Client: The target is the bacterial cell envelope biogenesis protein LolA: MTIRIFTIFLLLLFTATYGYSQDSQISEKTRTDLNAVLSRLEKNMSGIKTIKTDFIQEKELAVFKQKIVLKGSVYIEKPSRLAWHVYSPVKYVMIMSEDTISQWDEDTGRVQKISLSKNPAFEAVIGQMSIWFSGSYSSLLKDYEISLLREKPASLKFTPKPATLAGNVIKSVTVDFRKDEQYINRIFIEEKGGDTTSLLFVNTRLNIPLEASAWKAGPSKE

The starting minibinder is: MIKKMIKKLGLKNPEVQTEFAKAYLEFAELMHAASDDPNDPPVEAYIQELKDFLEEMKKEKEKKQ

The predicted pose of the binder on its target:
């Protein structure tokens, strides 16, 4: 499955080379506005215990002008479970819970399990996936400079700090909120090489019971 | 299986196919090395399929040059 690489790459851009640019310029007023927005967003999202949302993911390969489009669903049960299902055009499932990541793709037909406690690099990266989707954005201040692009509905730009794992590969992450700010509308990632990833969230349901099949690493329903 | 996936994703440019397969191989090897089952023949076969595909693409590029 191609897109498990792509999906993982949202947080784990591999490799290649990089260049850092340090340019954090925040005035006292801008910092106060940012903190107020972050507080509001985290308060709004703190009452969310479960999330089911569909997504449309578009990766654009800048050098080749090639666009790859995936569709699927994300399921989150706070504090510790996230399930990522790709339905089209390929089938892929990744489930993070407690101490394990389980993944399945249609090409191998195999479920692979990874212990997070035995693989700290995976834990550091995959744990951040849930933060992006669940709204604990102030916890990202350790590794990111956060800029306010629009106060309402909120739009936040995250720039990795120098000497972070993400900073080797990510230029920026932008999170746009829905007009009602009850959940995110879009995540946009710009890579240092010029490639981009857009995740559009649609049909988001909050605080509903999640189906048992969400937590199965195996063939997905279309 | 890599060729089927390339087709499903609509990757028609051989250079895109090659870069995709390189990234996928790197990811597949990373996940397998971290897996709790180091002897999973279907996974190992797929990793070998990716290596074979990349060698095929290398030969096709040399042939056209």
């Amino acid at each position: 499955m191609t897109i498990r690489i792509f999906t993982i790459f949202l947080l784990l851009l591999f490799t290649a080379t990089y260049g850092y640019s340090q340019d954090s310029q925040i005035s006292e007023k801008t910092r106060t506005d940012l903190n107020a927005v972050l507080s509001r967003l985290e308060k709004n999202m703190s009452g969310i215990k479960t999330i089911k949302t569909d997504f449309i993911q578009e990766k654009e390969l800048a050098v080749f002008k090639q666009k790859i489009v995936l569709k699927g669903s994300v399921y989150i049960e706070k504090p510790s479970r996230l399930a990522w299902h790709v339905y089209s055009p390929v089938k892929y499932v990744m489930i993070m819970s407690e101490d394990t990541i389980s993944q399945w793709d249609e090409d191998t037909g195999r479920v692979q399990k990874i212990s997070l406690s035995k693989n700290p690099a995976f834990e550091a990266v995959i744990g951040q996936m849930s933060i992006w989707f669940s709204g604990s954005y102030s916890s990202l201040l350790k590794d990111y400079e956060i800029s306010l692009l629009r106060e309402k509905p909120a739009s936040l730009k995250f720039t990795p700090k120098p000497a972070t794992l993400a900073g080797n590969v990510i230029k920026s992450v932008t999170v746009d909120f829905r007009k009602d700010e009850q959940y995110i509308n879009r995540i946009f990632i710009e890579e240092k090489g010029g490639d981009t990833t857009s995740l559009l969230f649609v049909n988001t349901r909050l605080n509903i019971p999640l189906e048992a099949s969400a937590w199965k690493a195996g063939p997905s329903k279309e | 299986m890599i060729k089927k996936m390339i087709k499903k994703l609509g990757l028609k440019n051989p250079e895109v196919q090659t870069e995709f397969a390189k990234a996928y191989l790197e990811f597949a090897e990373l996940m397998h090395a971290a897996s709790d089952d180091p002897n999973d023949p279907p996974v190992e076969a797929y990793i070998q399929e990716l290596k074979d595909f990349l060698e095929e693409m290398k030969k096709e590029k040399e042939k056209k040059q």

Consultant: Every structure and binding outcome here is a prediction from modeled complexes, not a measurement.

Client: For binding, is the binder variant F27→H + A28→M + M31→E an upgrade or a downgrade?

Consultant: A large predicted downgrade from the start, which remains the baseline. Binder F27 rests against target I5 and I8, whereas histidine only grazes I5. Binder E31 hydrogen-bonds to target Q103 but puts a charge against hydrophobic I114 and F122. Either change could be costly.

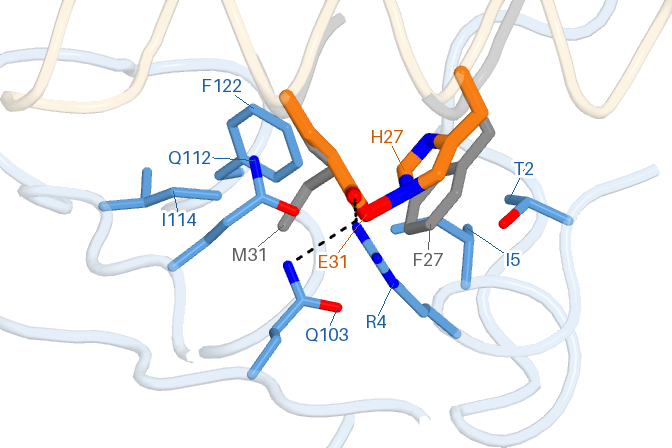
M31→E and F27→H near target I5, Q103, I114 and F122, with old side chains gray, new ones orange and target residues blue. Only one of the repeated predictions is pictured each time, with dashes for its possible hydrogen bonds; the description keeps to bonds found in a majority of the models.

Client: Where does M5→L + A23→L + E26→W stand relative to the baseline?

Consultant: Far behind in predicted binding. Binder L5 settles against target V90, L23 against target I5 and F6, and W26 against target F14. These added hydrophobic contacts don't explain the loss.

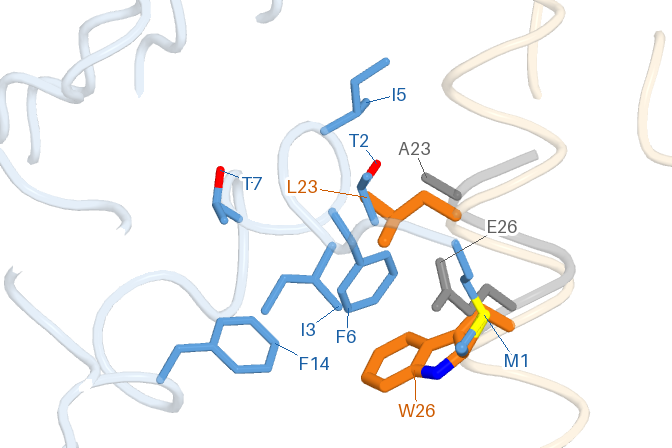
A23→L and E26→W near target I5, F6 and F14.

Client: Does E19→F + D36→W + P42→Q reduce the binder's hold?

Consultant: Yes, the predicted hold is greatly reduced. In the baseline, binder D36 pairs backbones with target K113, and binder P42 leans on target R110. The variant cannot be placed reliably, so its contacts offer no explanation.

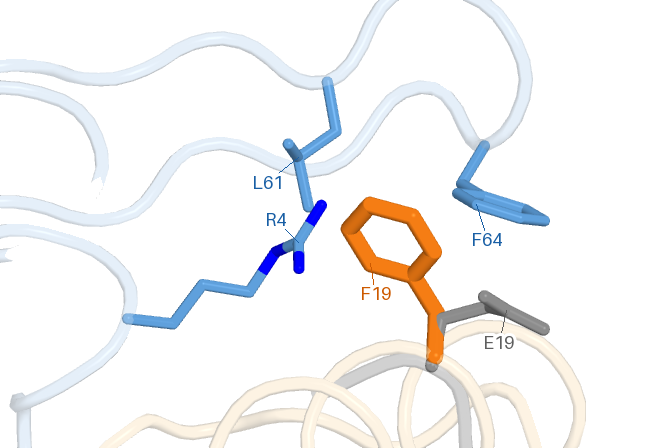
E19→F near target R4, L61 and F64.

Client: Could L11→I + V16→A + P42→A weaken the interaction?

Consultant: Unlikely; it is predicted to strengthen it, and this becomes the baseline. The edited positions keep their target partners: Q66 and I68 for 11, F64 and Q66 for 16, and R110 for 42. Binder L9 now reaches target I68, and binder K12's backbone hydrogen-bonds to target Q66. The loop may seat better, though no single edit can take credit.

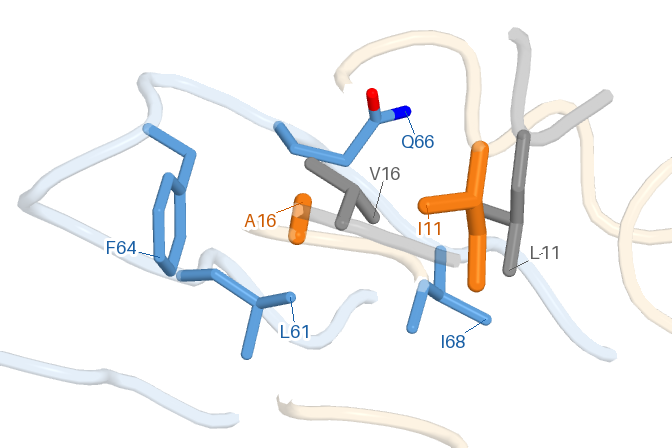
V16→A and L11→I near target F64, Q66 and I68.

Client: Does A23→S damage the interface?

Consultant: No, predicted binding holds, and the baseline stays. Alanine brushes target R4 and T7, and serine brushes T2 and I5, probably too lightly to matter.

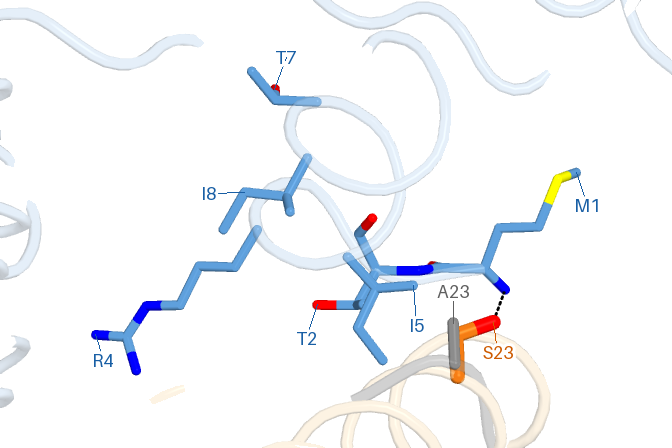
A23→S near target T2, R4, I5 and T7.

Client: Would E19→A bind better or worse than the baseline?

Consultant: Neither; the prediction is about the same, so E19 stays. Both side chains lie against target F64, suggesting the charge adds little.

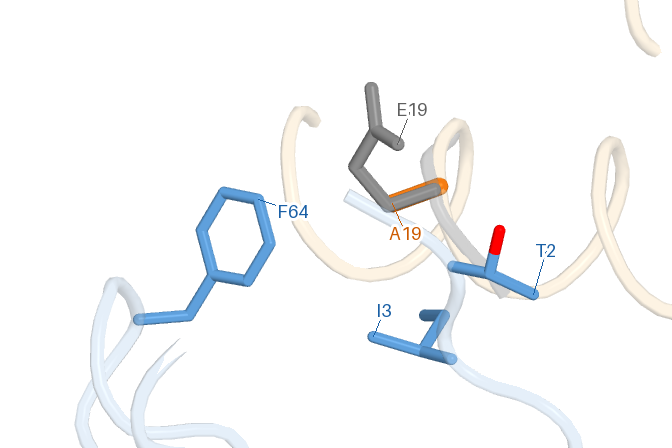
E19→A near target F64.

Client: Is A16→F + E26→S + Y46→L an upgrade or a downgrade?

Consultant: A predicted downgrade. Binder F16 adds contacts with target I5, L61 and I68, but the binder's L9 contact with I68 and K12 bond to Q66 disappear, perhaps through crowding. Binder L46 still meets target T108 but lacks tyrosine's hydroxyl and loses the hydrogen bond to target D107.

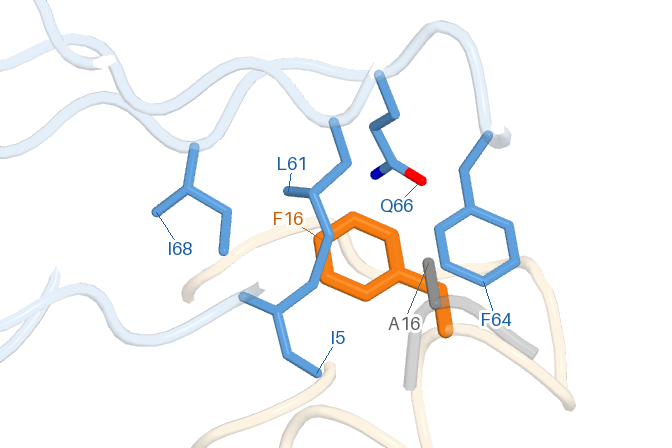
A16→F near target I5, L61, F64, Q66 and I68.

Client: Where does M5→R stand against the baseline?

Consultant: Ahead in predicted binding, so it is carried forward. Methionine only skims target V90 and D107, while arginine rests on V90 and forms salt bridges with D105 and D107. Binder Y24 also gains a hydrogen bond to target D105. A long, positive side chain appears to suit this acidic loop.

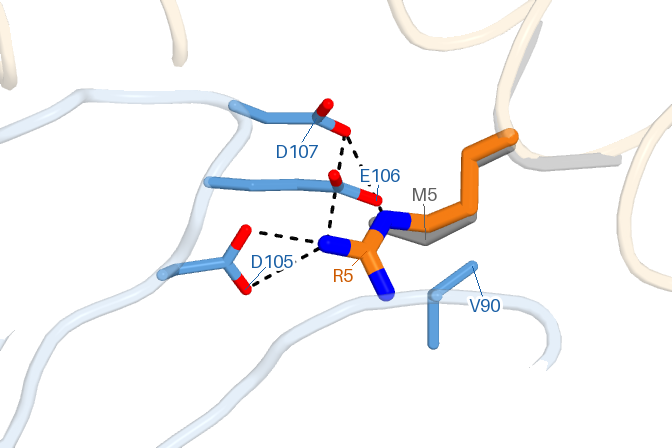
M5→R near target V90, D105, E106 and D107.

Client: Does K8→H + E26→Y + F27→R loosen the hold?

Consultant: Yes, the modeled hold drops sharply, and the binder shifts position. Binder H8 loses lysine's salt bridge to target E106 and its contact with V90. Binder R27 gives up phenylalanine's packing against target I8, L12 and Q103, meeting L11 and pairing with D105 instead. Binder R5 and Y24 lose their bonds to that aspartate, possibly through competition.

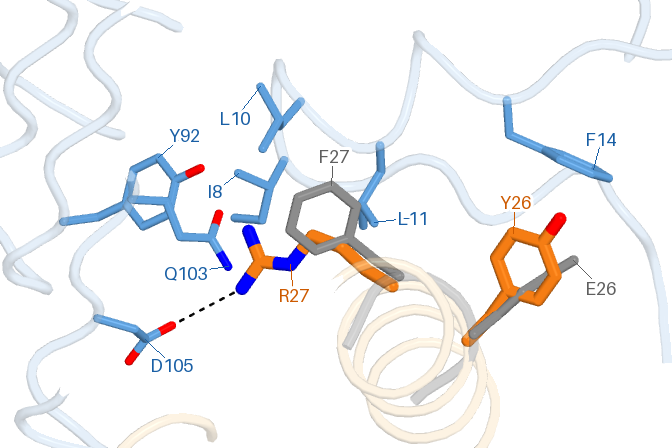
F27→R and E26→Y near target I8, L11, F14 and D105.

Client: Could M1→S + A16→T + D40→Y weaken the interaction?

Consultant: Yes, it is expected to. Binder Y40 reaches target Q112 and the V111 backbone but forfeits aspartate's salt bridge to target R110, plausibly a poor trade. Binder A42 also leaves R110, and binder K12 loses its bond to target Q66.

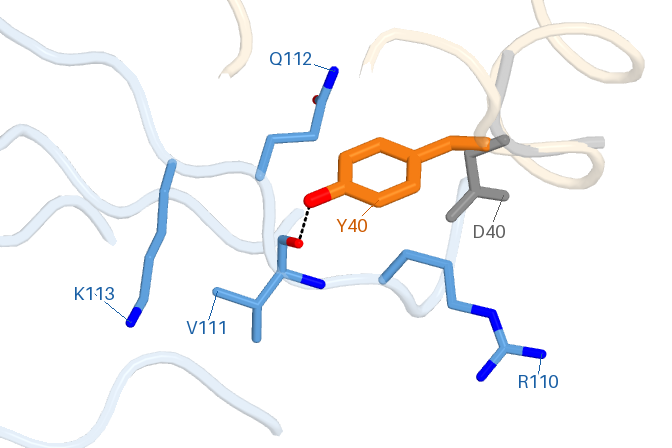
D40→Y near target R110, V111 and Q112.

Client: Does E15→D + Y24→H + A28→V damage the interface?

Consultant: No, predicted binding benefits, making this the baseline. Binder D15 stays against target F64, H24 loses tyrosine's hydrogen bond to target D105, and binder V28 makes no lasting contact. Binder S35 picks up target Q112, but the contacts don't clearly explain the gain.

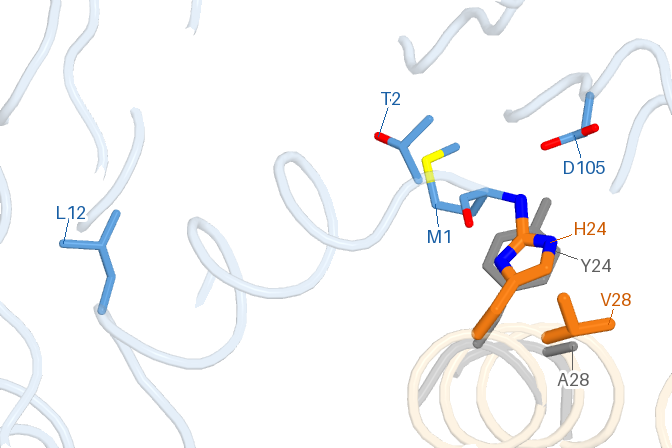
Y24→H and A28→V near target L12 and D105.

Client: Would D36→L bind better or worse?

Consultant: About the same by prediction, so D36 stays. Leucine keeps the backbone-to-backbone hydrogen bond with target K113, a link that needs no acidic side chain.

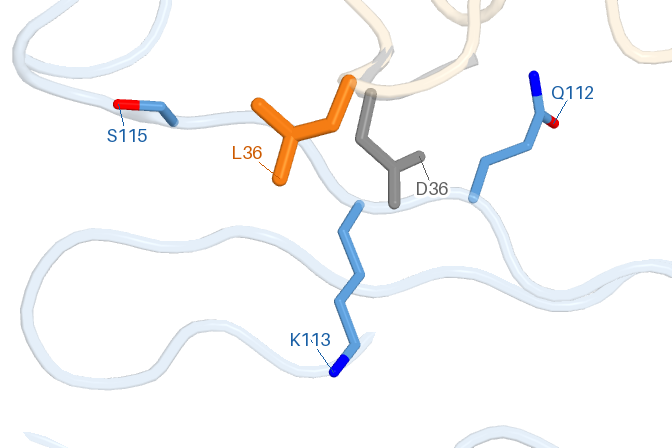
D36→L near target Q112, K113 and S115.

Client: Is I11→Q + D15→I + F20→S an upgrade or a downgrade?

Consultant: A large predicted downgrade. Binder I11 nestles against target Q66 and I68, which polar glutamine hardly reaches, and binder L9 loses target I68 and P89. Binder I15 still meets target F64. Binder F20 has no stable target contact, but replacing it with serine might loosen the binder's own fold.

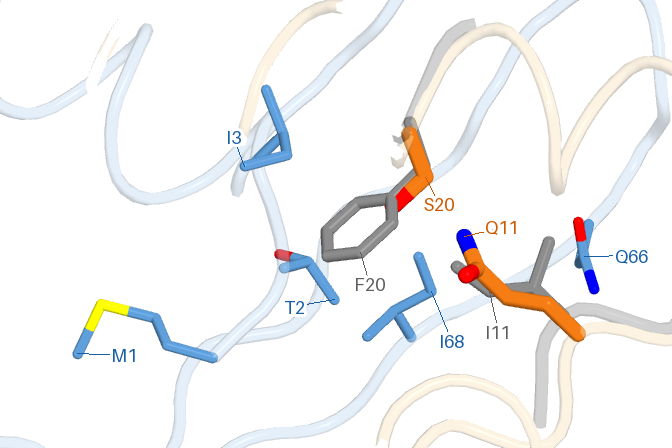
I11→Q and F20→S, with target Q66 and I68.

Client: Where does A16→V + H24→K + M31→F stand?

Consultant: Behind the baseline in predicted binding. Binder F31 adds target I101 and Q112, and binder K24 forms salt bridges with target D105 and D107. However, binder R5 swaps target D105 for E106, and binder K8 comes off target P89 and V90. The extra charge may disturb an arrangement that already suits this loop.

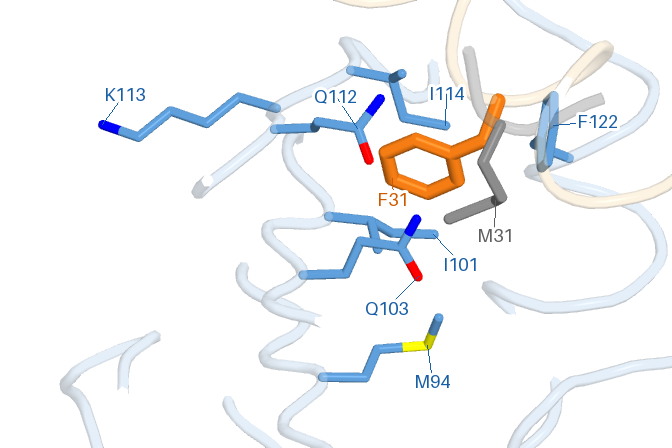
M31→F near target I101, Q103, Q112, I114 and F122.

Client: Does R5→I + A23→Y + D36→S reduce the hold?

Consultant: Yes, the predicted hold is much weaker. Binder I5 touches target V90, E106 and D107 but cannot form arginine's salt bridges, a likely part of the loss. Binder Y23 only grazes the target's N-terminus, while binder S36 keeps the backbone pairing with target K113 but loses the packing.

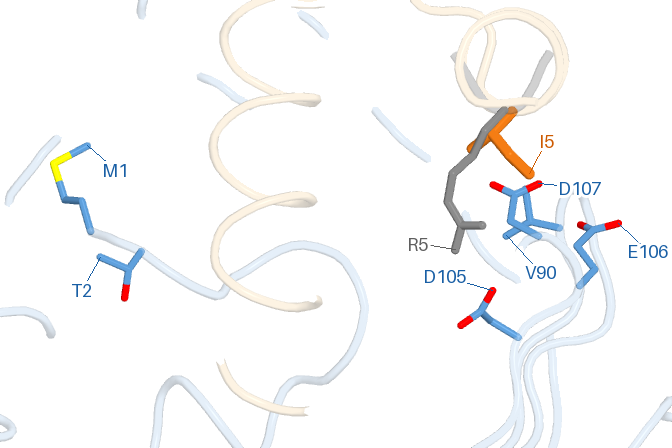
R5→I near target V90, D105, E106 and D107.

Client: Could H24→N + A34→D + D36→L weaken the interaction?

Consultant: Yes, the predicted weakening is large, and the binder sits differently. Binder A34 fits against target I114 and F122, whereas aspartate loses F122 and scarcely reaches I114. Binder N24 loses a faint contact with target D105. Since D36→L alone is neutral, charge at that hydrophobic patch is the main suspect.

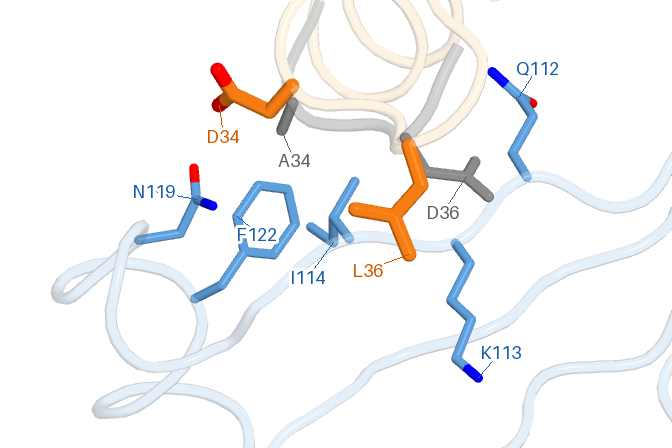
A34→D and D36→L near target K113, I114, N119 and F122.

Client: Which design is best overall?

Consultant: The one carrying M5→R + L11→I + E15→D + V16→A + Y24→H + A28→V + P42→A. It is predicted to bind far better than the start, with a confidently modeled interface: MIKKRIKKLGIKNPDAQTEFAKAHLEFVELMHAASDDPNDPAVEAYIQELKDFLEEMKKEKEKKQ

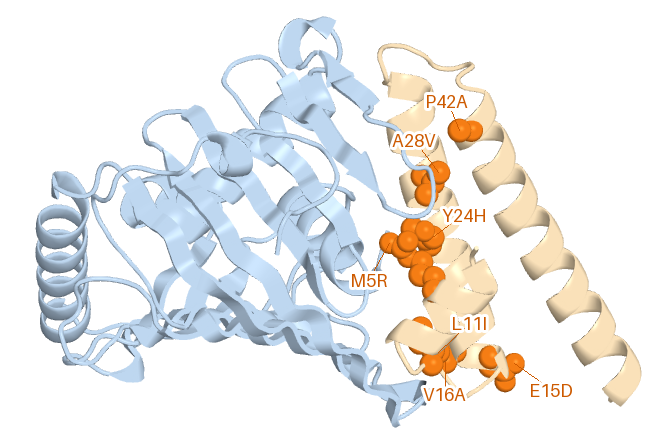
The final complex, with the target pale blue, the binder pale orange and side chains that differ from the start as orange spheres.

Client: What does this target want from a binder?

Consultant: The predictions favor long, positive side chains at binder positions 5 and 8, facing target D105, E106 and D107. Arginine at 5 is the only gain traced to a single edit, so the other preferences are less certain. They include binder Y46 hydrogen-bonding to target D107 and an acidic residue at binder 40 pairing with target R110.

The favored design also sets hydrophobic binder L9 and I11 against target I68, with small binder A16 beside target F64. Binder L30, M31 and A34 cover the target's I114 and F122 patch, and binder F27 supplies further nonpolar contact. Backbone hydrogen bonds link binder G10 and K12 to target Q66, and binder 36 to target K113. Binder positions 19, 23 and 36 tolerate alanine, serine and leucine respectively.

The predictions argue against polar or charged replacements at binder 11, 27, 31 and 34, larger residues at 16, and extra positive charges that compete with binder R5. They also give little reason to add bulk simply for more contact, especially where existing salt bridges or hydrogen bonds are lost.